Mutating an antibody Fv against the ribonuclease P protein

The target was the bacterial ribonuclease P protein component: MLVLSLEADSASSTVLLALPRNCRLLKPGDFRRVFSSGKRSADVYFTVLARNNGLGRARLGLAISKKRCRRAVDRNHLKRLIRESFRESQTLLSGMDIVVLNKRFIPETRNRRYFVSLSKHWRVLIEKCGQSSPF

The starting Fv had heavy (HC) and light (LC) chains, each numbered sequentially: VH: QVQLVQSGAEVKKPGASVKVSCKAFGYISLKVFIHWVRQAPGQGLEWVGWIYIENGDTNYAQKFQGRVTMTRDTSISTAYMELSRLRSDDTAVYYCARQIVGRPGFDIWGQGTMVTVSS VL: DIQMTQSPSSVSASVGDRVTIACRASESIDKDLNWYQQRPGKAPQLLIYAASNLHSGVPSRFSGSGSGTDFTLTINSLQPEDFATYYCQQIYSDPLTFGGGTKLEIK

The predicted pose of the binder on its target:
Amino acid sequence: MLVLSLEADSASSTVLLALPRNCRLLKPGDFRRVFSSGKRSADVYFTVLARNNGLGRARLGLAISKKRCRRAVDRNHLKRLIRESFRESQTLLSGMDIVVLNKRFIPETRNRRYFVSLSKHWRVLIEKCGQSSPF
Amino acid sequence: QVQLVQSGAEVKKPGASVKVSCKAFGYISLKVFIHWVRQAPGQGLEWVGWIYIENGDTNYAQKFQGRVTMTRDTSISTAYMELSRLRSDDTAVYYCARQIVGRPGFDIWGQGTMVTVSS
Amino acid sequence: DIQMTQSPSSVSASVGDRVTIACRASESIDKDLNWYQQRPGKAPQLLIYAASNLHSGVPSRFSGSGSGTDFTLTINSLQPEDFATYYCQQIYSDPLTFGGGTKLEIK
């Protein structure tokens, strides 16, 4: 629940640059569980996987490949964008472990295109992880 | 408003299996985890695992991996835990407990099911 | 696995007393700690979540504090219904683990 001055400052706040450690996937086993049993959403920019985690918060893991994005500055830029988008949707993503993988880097893509892509992936995965059964 | 009611006590021999049920009453969202927690006589609480009711995903403590299976039937608002290859140290009260997605506490608990394993 | 250590294992107190129960995690769990009350022969009941937030319907004489590895449950002005066993629980990482419990007995 957020951020009082977000609209007053035109872009993003530096306060949102890093995720707390408890909102990051850090252990290889946690990544493996998402890779092996996660629901998927993909487009030209990202593949996003998610599974339910049984915790009171969302956790984010990044699998940003040098093979698909050669320059470190571009990888760090993607990581920052993903973290910002995740933080904005964090309440809606609660209870999910999420891994974001990059696709082949497309130069000169505007930041807005990445944010639109990630927002759509979040919505798709909320529906897939929370798919309703007949009641 | 929500209540969790569990099946009755069970007495089993070593090597057998037990299946405990946990039925939800009241208005219930499918966006809940049902956790299973056990308590041996005179002992503390031990987490066994969870099932996410909406989609059936599970997560088990490593100690129980390969011996426990958690399932649910949303048409009758019921979750199940089956524990196989029982041994005497599986004797315990088994609780089901609800966690609402995105909330950290187990806010509703079943009454518990005593499972006794003896030769 | 994150080990949760409670102290003391038991405490005797009188109605009206202030009681403090400690819980220590073997590694930092931030504020991802819950407290439960269990009366004899009953299921546990949630008291406090996220270290310091009272669950709905829990009397204000209960409070929780702490962050990182050291956590405290405090009961101000002990009442007869508070004589029970108290458990802390971490929900920071799998497997979820509980403390060994603190039994609160009437003096």

All structures and binding effects were computed rather than measured, and may be mistaken.

The first mutant, HC F33Q in CDR-H1 with HC W50V in CDR-H2, was computed to bind far more weakly than the starting template. Both aromatic rings had rested against target N52 and G54, and the tryptophan also against target N53. Without them no reliable complex emerged. This loop probably needed broad surfaces to lie on, although the two mutations were not separated.

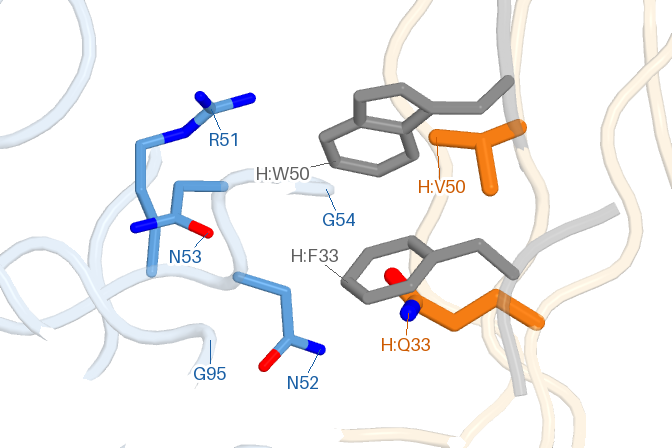
HC F33Q and W50V beside target N52, N53 and G54, with old side chains gray, new ones orange and target residues blue. Each close-up shows one of several predicted models, with close polar atoms joined by dashes; the text goes by what most predictions agree on, which may be fewer bonds.

HC E54D in CDR-H2 and LC I91L in CDR-L3 left predicted binding about level. Either acid at HC 54 only grazed the target. LC 91 exchanged a backbone hydrogen bond to target R57 for packing against target L55. Elsewhere, HC D57 gained a salt bridge to target R51, while HC Q99 lost its hydrogen bond to target G54. These trades apparently balanced, and the template stayed.

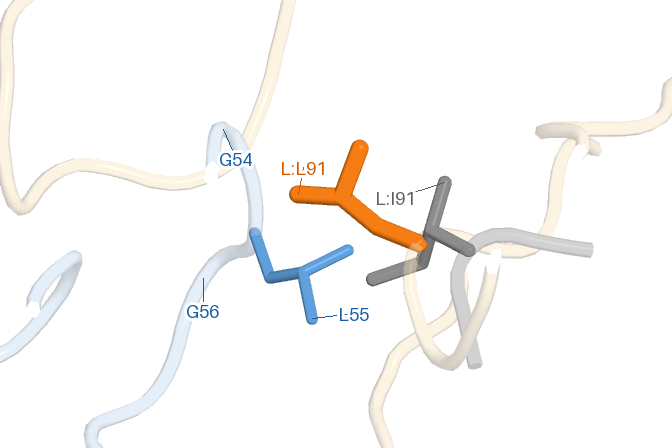
LC I91L beside target G54, L55 and G56.

The mutant pairing HC L30T in CDR-H1 with HC N55D in CDR-H2 showed a large loss in predicted affinity. The leucine had made no lasting contact, whereas the asparagine had hydrogen-bonded to target N52. That made HC N55D the likelier cause, but the mutant could not be placed on the target with confidence.

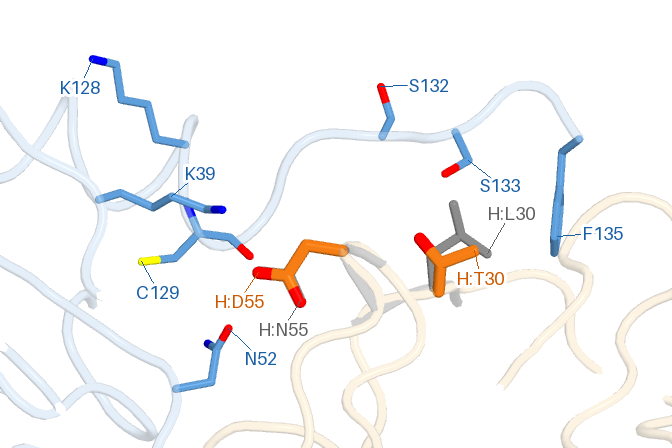
HC L30T and N55D, overlaid on the template's pose, near target N52, K128 and C129.

With LC Y92R applied in CDR-L3, binding was predicted to be maintained. Arginine kept the tyrosine's packing against target N22, though hydrogen bonds to target R21 and R57 disappeared. Its long side chain may have stood in for the ring. The mutation was not carried forward.

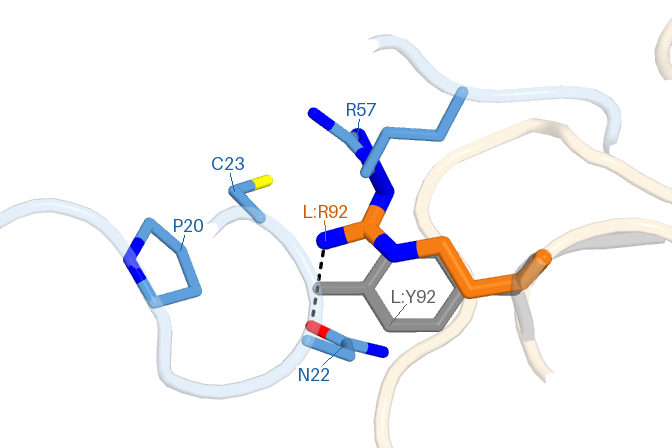
LC Y92R near target P20, N22 and R57, with the template overlaid on the new pose.

Computed against the template, HC Y52D in CDR-H2 was strongly negative for binding. The tyrosine had lain against target N52, and the mutant found no dependable binding position. A short, charged aspartate probably could not replace the ring's surface.

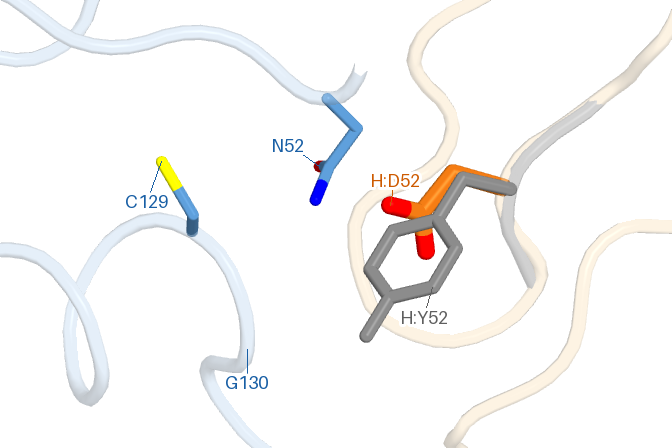
HC Y52D, overlaid on the template's pose, near target N52, C129 and G130.

HC Y52R and N55L together sent predicted binding sharply down. Both original CDR-H2 residues had engaged target N52, one by packing and the other by a hydrogen bond. Arginine is more flexible than tyrosine, and a leucine side chain cannot hydrogen-bond, so either might explain why no convincing complex formed.

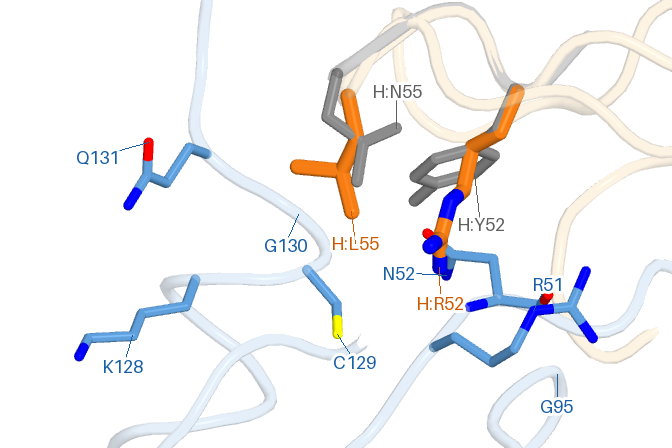
HC Y52R and N55L, overlaid on the template's pose, near target R51, N52 and C129.

The CDR-L1 mutant LC D30Y showed a large gain in predicted affinity. Aspartate had hydrogen-bonded to target N22, and tyrosine packed against that residue instead. HC V101 also met target G130, although hydrogen bonds from HC Q99 to target G54 and from LC I91 to target R57 were lost. The ring plausibly covered more surface while avoiding the cost of stripping water from a charge. This mutant became the template.

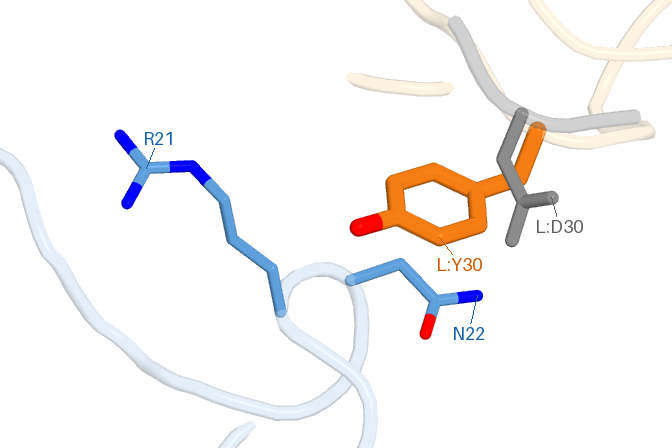
LC D30Y beside target R21 and N22.

With HC Y52N and the CDR-H3 mutation HC R103E applied, binding was expected to be greatly reduced. In the new template, HC Y52 lay against target N52 and C129 and hydrogen-bonded to the backbone of target G130, while HC R103 merely brushed target G56. The mutant gave no trustworthy complex, and those earlier contacts cast more suspicion on the loss of tyrosine.

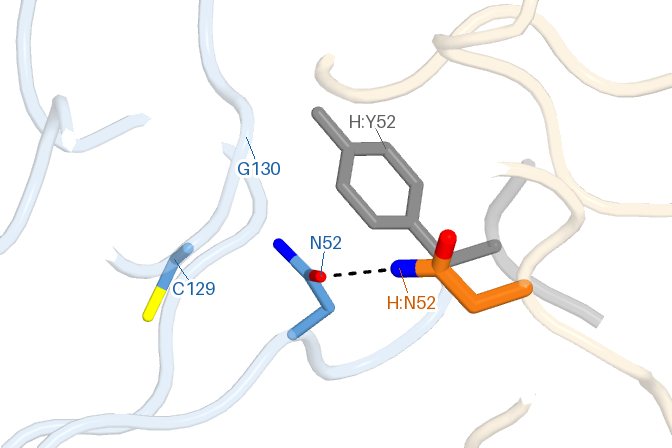
HC Y52N beside target N52, C129 and G130.

HC Y52N alone was also computed to be strongly unfavorable. Asparagine held none of the tyrosine's contacts steadily, and HC V101 parted from target G130. Since a neutral replacement fared as poorly as aspartate had, the missing ring seemed a better explanation than charge.

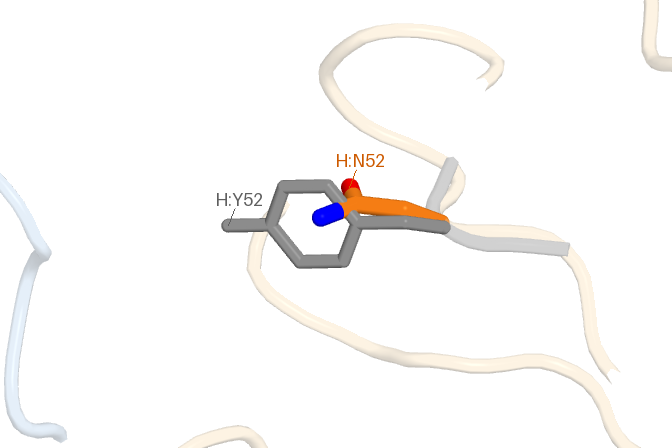
HC Y52N, with the template overlaid on the new pose and no target residue near enough to draw.

LC Y92Q brought predicted binding down from the template's level. The backbone at this position still hydrogen-bonded to target R57 and added a bond to target R59, but packing against target N22 and R57 vanished. The tolerated arginine had preserved contact with target N22, which suggested that this packing mattered more than an extra hydrogen bond.

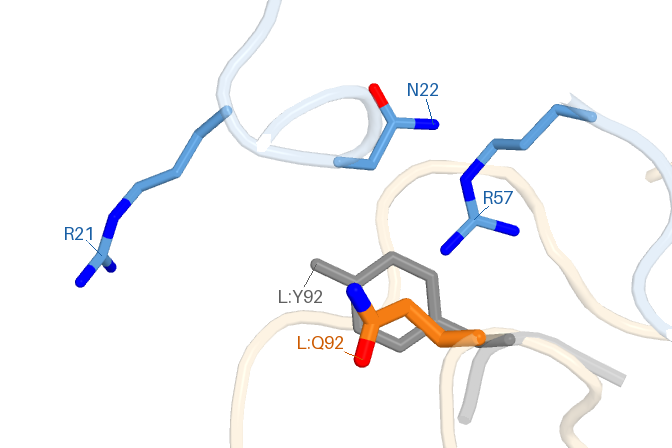
LC Y92Q beside target R21, N22 and R57.

The single mutant HC N55D showed a large loss in modelled affinity. Asparagine had hydrogen-bonded to target N52, and with aspartate no reliable arrangement was found. The two residues are nearly the same shape, so the likely cause was the loss of a hydrogen-bond donor or the added negative charge.

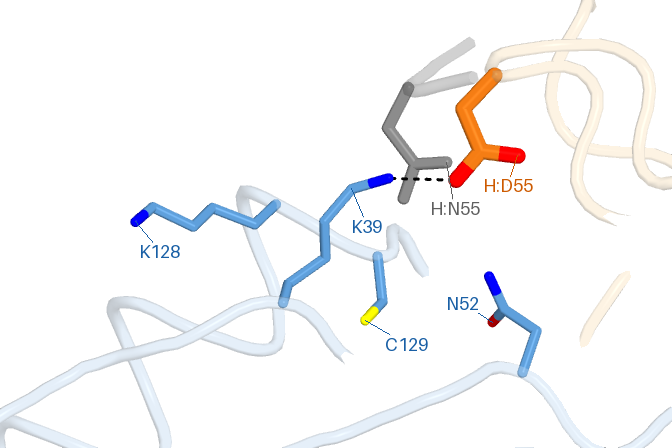
HC N55D beside target K39, N52, K128 and C129.

With HC E54K and R103K applied, binding was predicted to be greatly enhanced. The glutamate had skimmed target E127, whereas HC K54 packed against target G130. HC 103 remained at the fringe of target G56. Nearby, HC Y52 gained packing against target G130, HC N55 bonded to the backbone of target C129, and HC K31 moved its hydrogen bond from target G130 to Q131, while some CDR-H3 contacts lapsed. Relief of repulsion between the glutamates may have let CDR-H2 settle closer, but neither mutation was tested alone. Both entered the template.

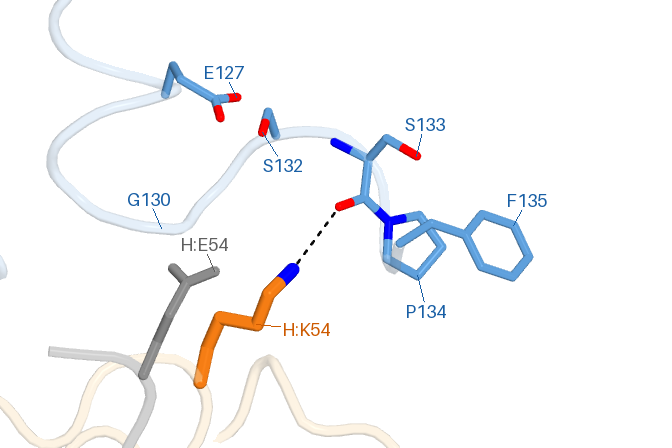
HC E54K beside target E127, G130, S133 and F135.

Computed against this template, HC Q99L in CDR-H3 was positive for binding. Glutamine had touched target G54 and hydrogen-bonded to its backbone, whereas leucine packed against target L55. HC L30, K31 and F33 gained contacts with target P134, S133 and N53, respectively, though HC D57 lost a salt bridge to target K39. Pairing two hydrophobic side chains probably helped repay the lost polar bonds, and the mutation was kept.

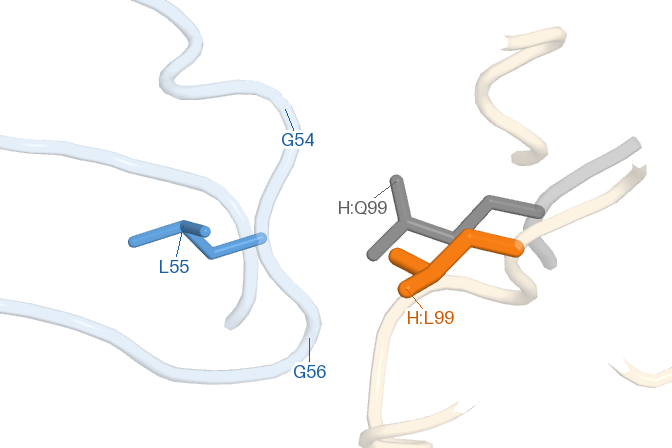
HC Q99L beside target G54, L55 and G56.

LC D94I in CDR-L3 left predicted binding essentially flat. A salt bridge to target R33 gave way to packing against target L55, but LC I91 lost its own contact with that leucine. The isoleucine seemed to redistribute hydrophobic contact without adding much, and the template retained aspartate.

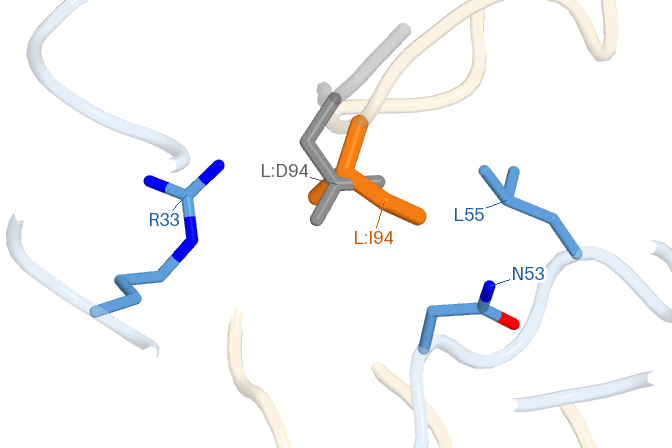
LC D94I beside target R33, N53 and L55.

The mutant combining LC Y30F and Y92F showed no appreciable change in predicted affinity. LC F30 still covered target P20 and N22. LC F92 kept the contact with target N22 and the backbone bonds to target R57 and R59, and it leaned against target R21 where tyrosine had made a hydrogen bond. The rings thus appeared to matter more than their hydroxyls. The template was unchanged.

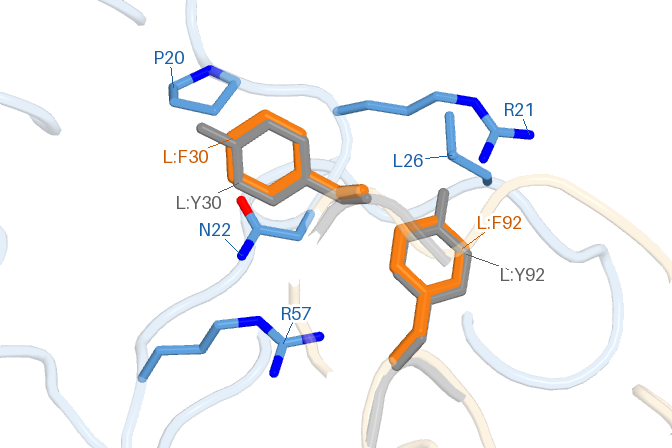
LC Y30F and Y92F beside target P20, R21, N22 and R57.

With HC D57R in CDR-H2 and LC Y92V applied, binding was expected to be much reduced. HC 57 traded its hydrogen bond to target N52 for one to the backbone of target S37. LC V92 kept only the backbone bond to target R59, and LC Y30 slipped off target P20. Valine may have been too short to reach target N22, or arginine ill suited to this basic target, but their effects could not be separated.

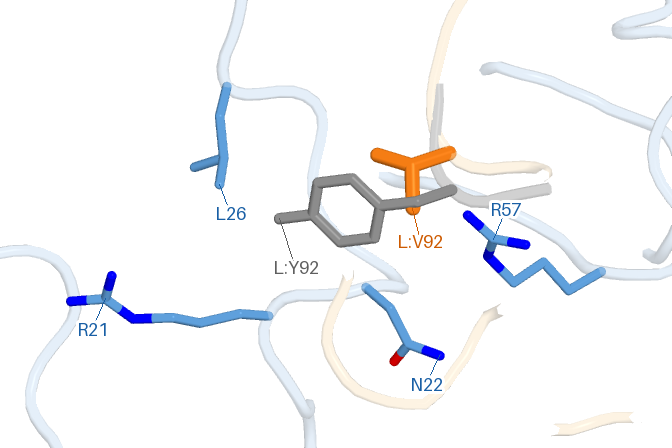
LC Y92V beside target R21, N22, L26 and R57.

The best design carried LC D30Y with HC E54K, Q99L and R103K, and was predicted to bind far better than the starting Fv: VH: QVQLVQSGAEVKKPGASVKVSCKAFGYISLKVFIHWVRQAPGQGLEWVGWIYIKNGDTNYAQKFQGRVTMTRDTSISTAYMELSRLRSDDTAVYYCARLIVGKPGFDIWGQGTMVTVSS VL: DIQMTQSPSSVSASVGDRVTIACRASESIYKDLNWYQQRPGKAPQLLIYAASNLHSGVPSRFSGSGSGTDFTLTINSLQPEDFATYYCQQIYSDPLTFGGGTKLEIK

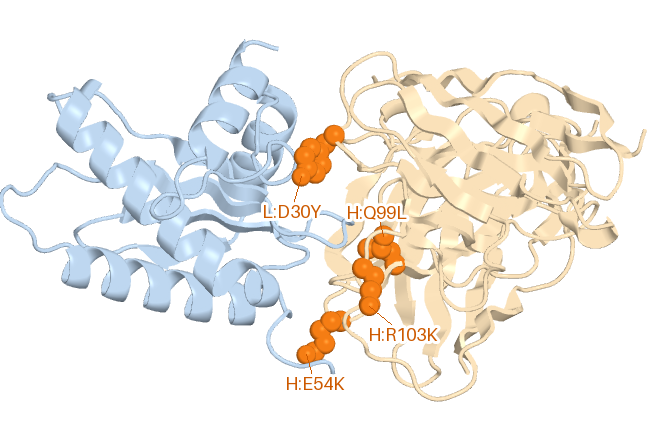
The final complex, with the target pale blue, the binder pale orange and the mutated side chains as orange spheres.

Overall, the predictions favored aromatic and hydrophobic side chains laid against the target's loops. Around target P20 to N22, they favored a ring at LC 30 and a large side chain at LC 92, with tyrosine or phenylalanine serving at both and arginine tolerated at LC 92. Along target N52 to L55, they favored keeping HC F33 and W50, tested only as a pair, and placing leucine at HC 99. Toward the target's C-terminal tail, they favored tyrosine at HC 52, neutral asparagine at HC 55 and lysine at HC 54, the last supported only alongside HC K103.

The predictions argued against small polar residues at HC 52, aspartate at HC 55, and residues at LC 92 that gave up contact with target N22. Some hydrogen bonds could be traded for packing, but every mutant that replaced a contacting ring with a smaller, nonaromatic side chain was predicted to bind more weakly.